How can a small protein grip a surface that mixes leucines and alanines with polar side chains and exposed backbone? It must cover the greasy parts without crowding them, and offer partners to the polar groups it takes away from water. That is the problem at this site, made mostly of helices and a short strand, on ADP-ribose pyrophosphatase from Kocuria. Nothing here was measured: every structure and every effect is a prediction.

The target sequence: MTDVAPDRPAMLHPVPAQRSIVVIPRVHDGSGARTRYGLVQAELDPGGQMLIFPQGPVVDPDELRAGAAVLLEEEFGQGMSAAVIAPLGILYVDPRKEERIDVLLAVARRTDAEYGEALEPAGIPGVEWADDQQLLQHLCSGRITDTTTASALALLHACGEFTR

The starting design, a 69-residue minibinder: SDMDEEIERLLREILEYIKDNPRLTQLFALMFNAVVNQISAMGDRMSPDEPREMFRNFLKSFLSMLKSQ

The binder faces the target with its second and third helices. Each trial alters the best design so far, called the template. Substitutions are always in the binder.

Binder A34, in helix 2, rests against target S151. Does A34H improve complementarity at the interface? No, predicted binding worsens greatly, and no reliable bound arrangement emerges. An imidazole ring probably needs more room than this close approach allows.

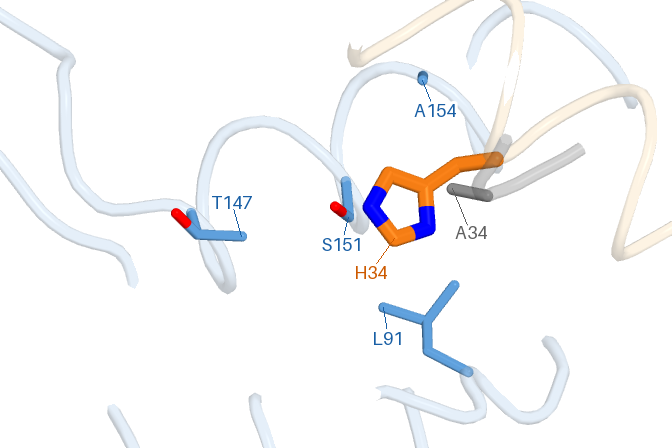
A34H near target L91, T147, S151 and A154, with the old side chain gray, the new one orange and target residues blue. In every panel, a dashed line is a polar contact in that particular model; the description keeps to bonds found in a majority of the models.

Binder Q38 hydrogen-bonds to the backbone of target I90 and lies against L155. Is Q38N expected to enhance binding? Yes, predicted binding improves, and this variant becomes the template. N38 keeps both interactions, so the contacts alone do not explain the gain. The shorter amide may give up less freedom on binding.

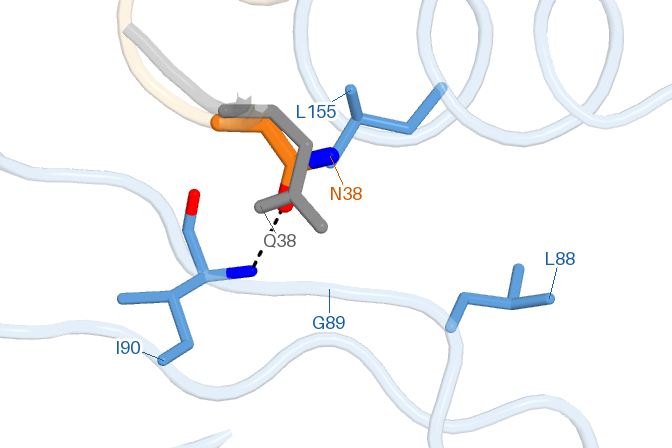
Q38N beside target L88, G89, I90 and L155.

Binder R23 hydrogen-bonds to the backbone of target L139, A34 meets S151, and V35 and F58 both cover A154 and A158. What impact does R23F/A34L/V35I/F58Y have? Predicted binding strength falls sharply, leaving no trustworthy model of the complex. Three side chains grow where the helices approach closely and a hydrogen-bond donor disappears at position 23, but no single change can be blamed.

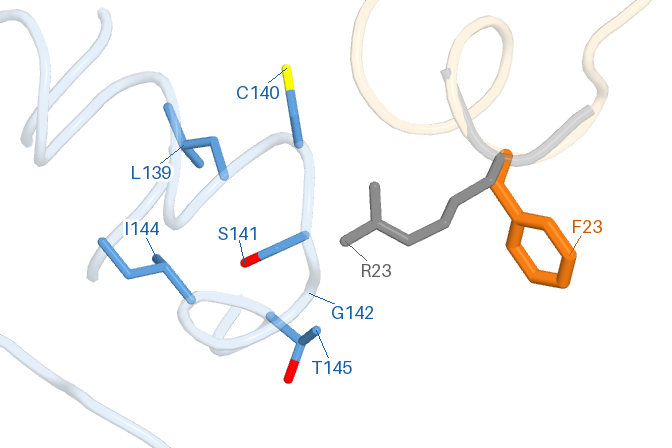
R23F near target L139, C140 and T145, with the variant overlaid on the template's pose.

Now consider R23S/V35Y/N38Q/Q69R. Binder R23 and N38 bond to the target backbone at L139 and I90, V35 covers A154 and A158, and Q69 touches C140. Which is predicted to bind more tightly, variant or template? The template, by a wide margin; the variant has no dependable placement. It undoes the earlier gain at 38 and may force tyrosine into a valine-sized space, though the effects cannot be separated.

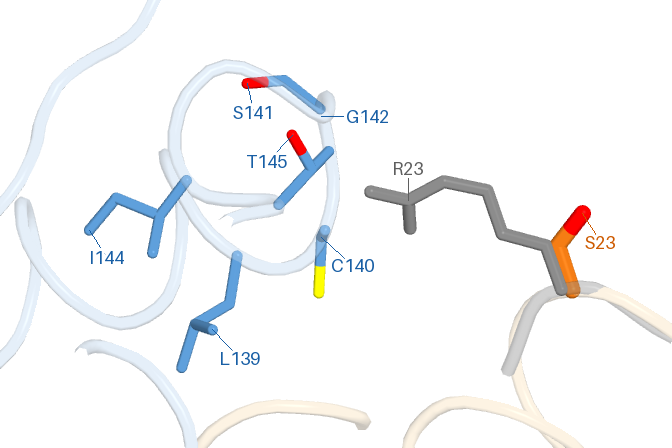
R23S near target L139, C140 and T145, with the variant superimposed on the template's pose.

Binder F58, in helix 3, lies over target A154 and A158. What does F58I do to the interaction? It loosens it greatly in the prediction, and no convincing complex forms. Greasiness alone seems insufficient: a branched isoleucine probably cannot replace a broad ring over these small methyl groups.

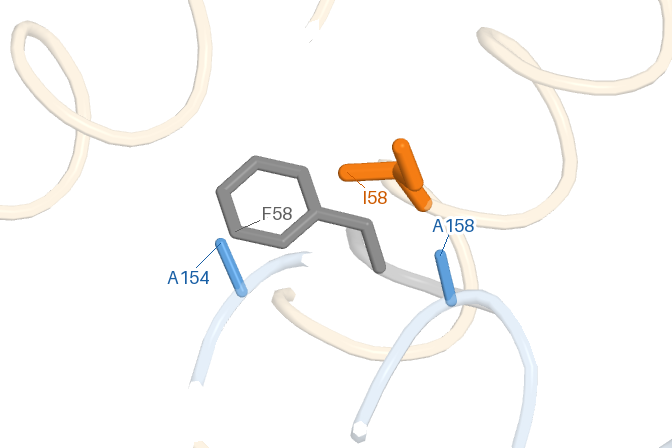
F58I with target A154 and A158.

Binder S68, near the end of helix 3, has no lasting contact with the target. Does S68A improve the fit? No, predicted binding is essentially unchanged, and the template stays. A68 only grazes target Q133, so the hydroxyl appears to matter little here.

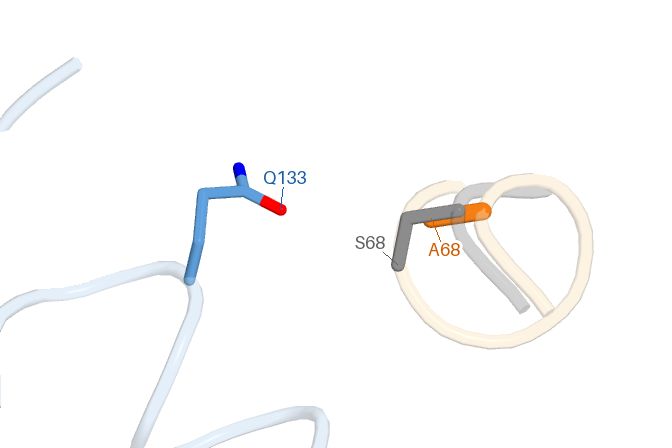
S68A beside target Q133.

Binder R23 bonds to the backbone of target L139, V35 and F58 cover A154 and A158, and M65 touches L136 and C140. Is R23H/V35K/F58E/M65S expected to enhance binding? No, predicted binding drops steeply, with no credible bound arrangement. Burying two charges against alanines is a plausible cause, although the other two changes may contribute.

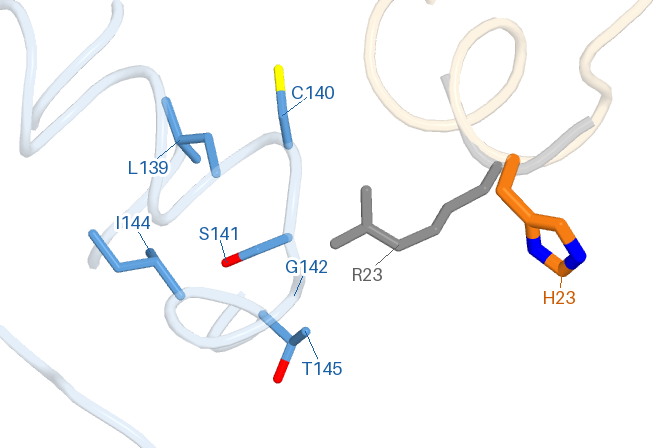
R23H near target L139, C140 and T145, with the variant laid over the template's pose.

Binder M54 sits against target A158. What is the impact of M54I? Predicted binding strength decreases greatly. I54 still touches A158, but farther along the helix binder M65 and Q69 leave target C140 for H157 and L136, respectively. Replacing a flexible, unbranched chain may shift how helix 3 sits, though the contacts do not account for so large a loss.

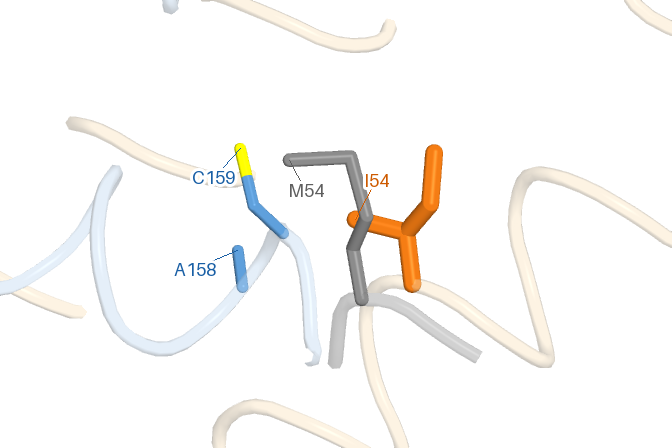
M54I with target A158 and C159.

Binder M65 touches target L136 and C140. Between M65H and the template, which is predicted to bind more tightly? The M65H variant, which becomes the template. H65 lies against L136 and Q137, where a partly polar ring may suit the mixed surface. Binder Q69 lets go of C140, while binder L24, M31 and N37 gain contacts with target C140, L153 and L91, respectively, suggesting that helix 2 also settles better.

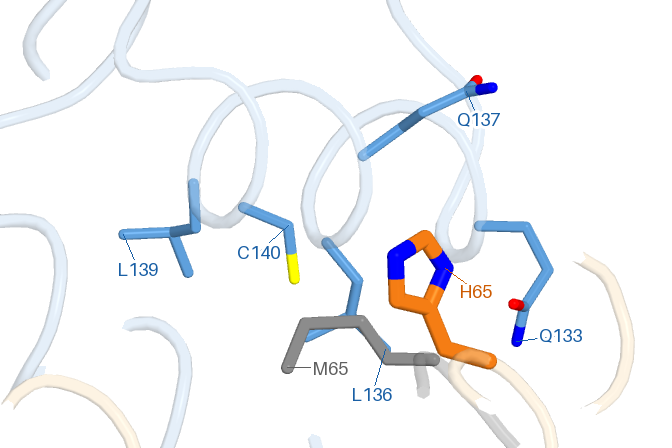
M65H among target Q133, L136, Q137, L139 and C140.

Along helix 3, binder M54 touches target A158, N57 bonds to that residue's backbone, S61 bonds to H157, and H65 meets L136 and Q137. What does M54I/N57L/S61N/H65V do to the interaction? It loosens it severely in the model, which finds no reliable complex. M54I was already costly alone, and leucine at 57 cannot supply a side-chain hydrogen bond. The roles of the other two remain unresolved.

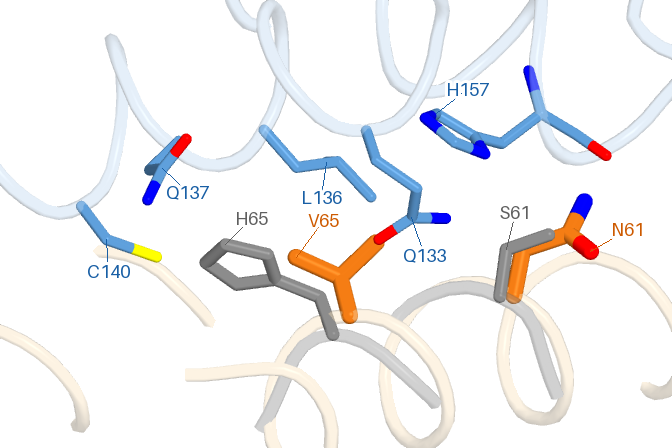
H65V and S61N near target L136, Q137 and H157, with the variant overlaid on the template's pose.

Binder M54 still rests on target A158. Does M54W improve complementarity? No, predicted binding is far worse. W54 reaches both A158 and C159, and binder H65 gains a hydrogen bond to the backbone of target L136. However, binder N37 loses target L91 and its bond to the Y92 backbone, and binder A41 loses I90. The bulky ring may pry helix 2 from the strand; like isoleucine, it seems the wrong shape.

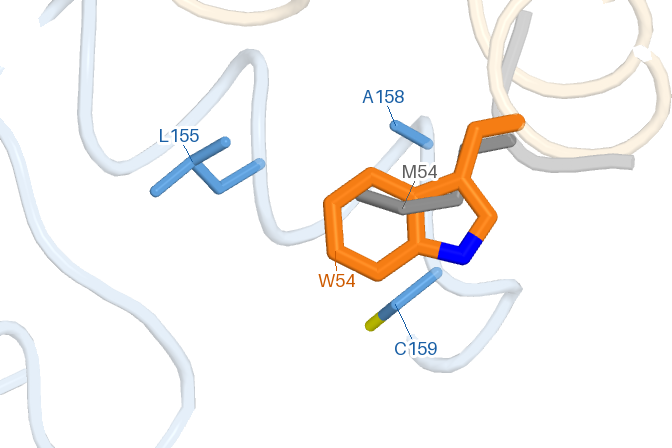
M54W with target L155, A158 and C159.

In helix 2, binder L27 touches target L139 and C140, and M31 touches L139, L153 and A154. Binder N37 meets L91 and bonds to the Y92 backbone, while A41 meets I90 and Y92. Is L27Q/M31L/N37Y/A41Y expected to enhance binding? No, predicted binding is much reduced, and the binder cannot be placed with confidence. A polar group on the greasy patch and two large rings against the strand are all possible causes.

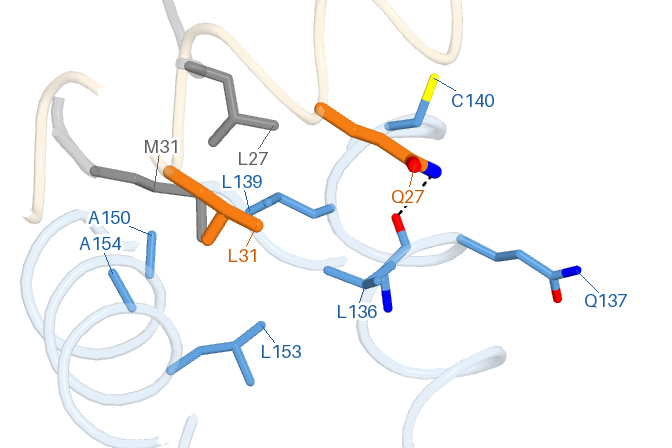
M31L and L27Q near target L139, C140, L153 and A154.

Binder M42 touches target I90 and S68 skims Q133, while L66 and Q69 have no steady partners. What impact does M42R/L66V/S68A/Q69L have? Predicted binding strength increases, and all four substitutions enter the template. L69 settles against target L136 and Q137, whereas R42, V66 and A68 only brush I90, L136 and Q133. Binder H65 leaves L136, meets H157 and hydrogen-bonds to D132. The leucine may cover L136 as the histidine finds a polar partner, but no substitution can claim the gain alone.

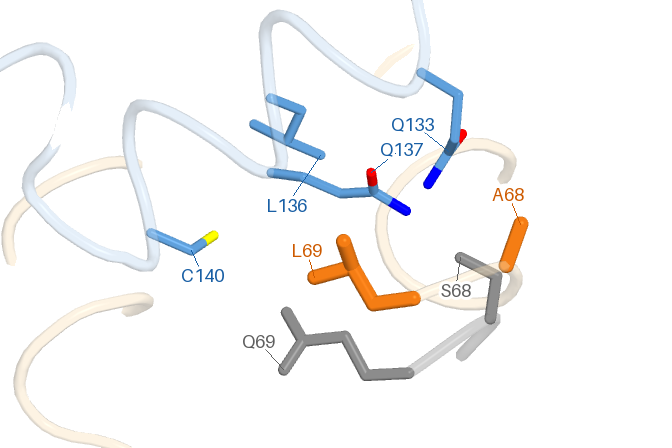
Q69L and S68A with target Q133, L136, Q137 and C140.

Binder V66 only grazes target L136. Which is predicted to bind more tightly, V66I or the template? Neither; they look equivalent, and valine stays. I66 makes the same glancing contact, so the extra carbon apparently finds little to cover.

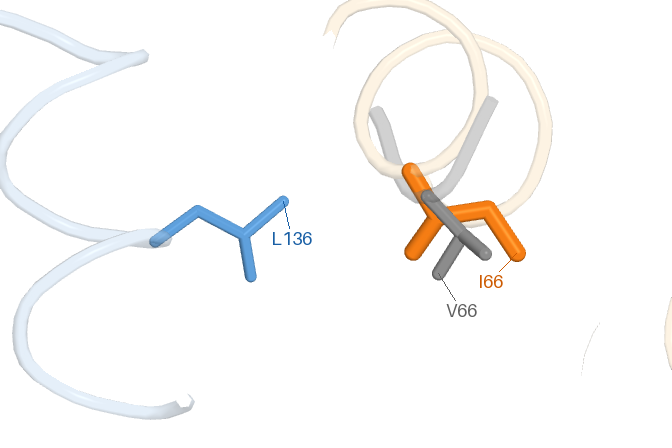
V66I beside target L136.

Binder F62 lightly touches target L136 and H157. What does F62Y do to the interaction? It is predicted to loosen it. Y62 keeps no steady contact with the target. So faint a lost contact explains little, but the added hydroxyl may be hard to accommodate or may disturb the binder's own packing.

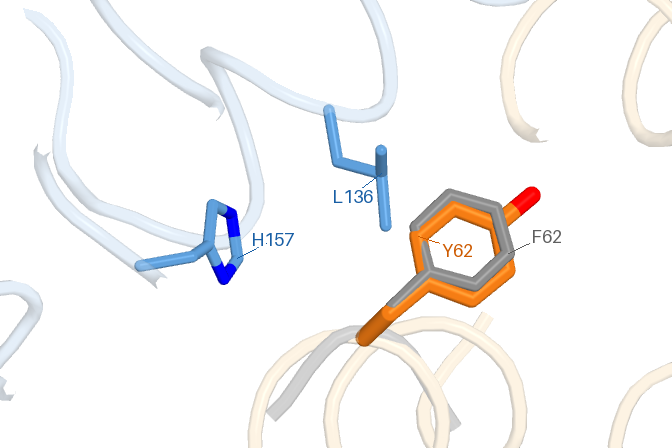
F62Y with target L136 and H157.

Binder H65 now hydrogen-bonds to target D132, lies against D132, Q133, H157 and F162, and bonds through its backbone to Q133. Does H65D improve the fit? No, predicted binding worsens. D65 touches D132 and L136 without those hydrogen bonds. Binder A68 moves closer to Q133, but binder L30 loses A150 and N37 loses its hold on the strand. Two neighboring carboxylates probably repel, and aspartate covers less surface than the ring.

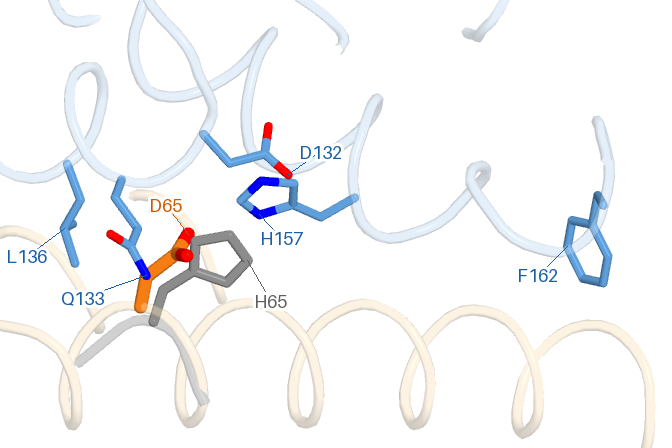
H65D among target D132, Q133, L136, H157 and F162.

Binder R23 now rests on target C140 and hydrogen-bonds to its backbone. Is R23K expected to enhance binding? No, predicted binding is about the same, and arginine stays. K23 merely brushes C140 and lacks the bond, which suggests that this bond contributes little, at least while a long, positive side chain remains.

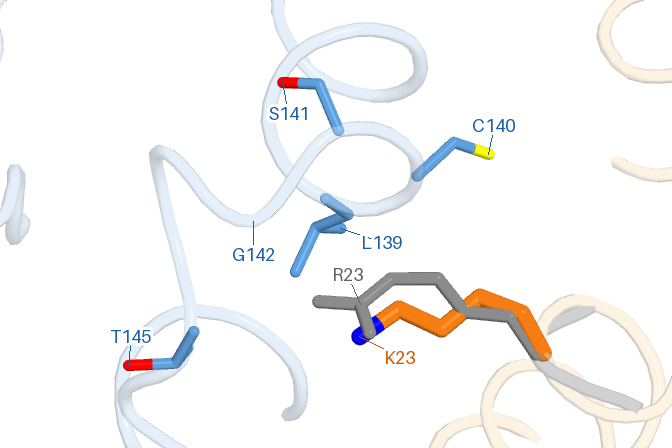
R23K near target L139, C140, S141, G142 and T145.

Binder L24 touches target C140, A41 meets I90 and Y92, M54 rests on A158, and A68 skims Q133. What is the impact of L24A/A41V/M54L/A68L? Predicted binding strength decreases greatly. V41 and L54 keep their partners and L68 leans on Q133, but A24 hardly reaches C140. Binder L30 and H65 gain target S151 and L136, while R23 and N57 lose their bonds to the target backbone and N37 leaves L91. Replacing M54 is a suspect given the earlier trials, though it is not isolated here.

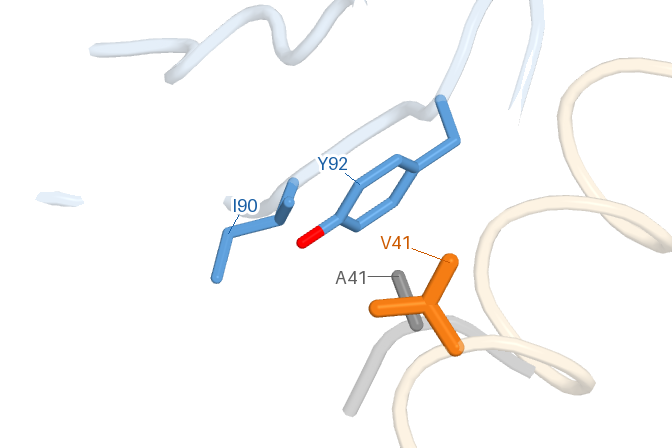
A41V with target I90 and Y92.

The best design overall carries Q38N/M42R/M65H/L66V/S68A/Q69L. It is predicted to bind far better than the start, with a confidently modelled interface.

Its sequence: SDMDEEIERLLREILEYIKDNPRLTQLFALMFNAVVNNISARGDRMSPDEPREMFRNFLKSFLSHVKAL

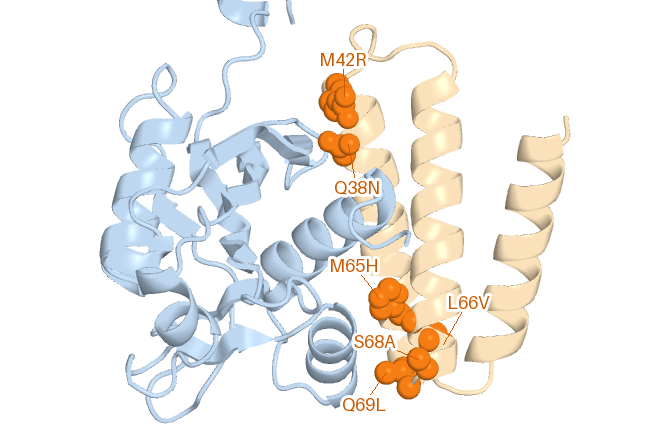
The final complex, with the target pale blue, the binder pale orange and side chains that differ from the start as orange spheres.

What, then, does this target want? The predictions favor a closely fitted nonpolar center. Binder L24, L27, L30 and M31 cover the stretch around target L139, C140, A150 and L153, while a small A34 faces S151. V35, a flexible M54 and an aromatic F58 gather around target A158. Of these, positions 34, 54 and 58 have the clearest support, because they were changed singly.

Around that center, the predictions favor compact polar side chains. Binder N38 and N37 bond to the target's strand backbone at I90 and Y92, N57 to the A158 backbone, and S61 to H157. Histidine at 65 suits target D132, with leucine at 69 covering L136, although only the asparagine at 38 and the histidine at 65 improved predicted binding on their own. Positions 23, 66 and 68 tolerate the conservative changes tried.

The predictions argue against bulk at 34, isoleucine or tryptophan at 54, isoleucine at 58, tyrosine at 62 and an acid facing target D132. More tentatively, they also argue against charges over the target's alanines and large rings against its strand.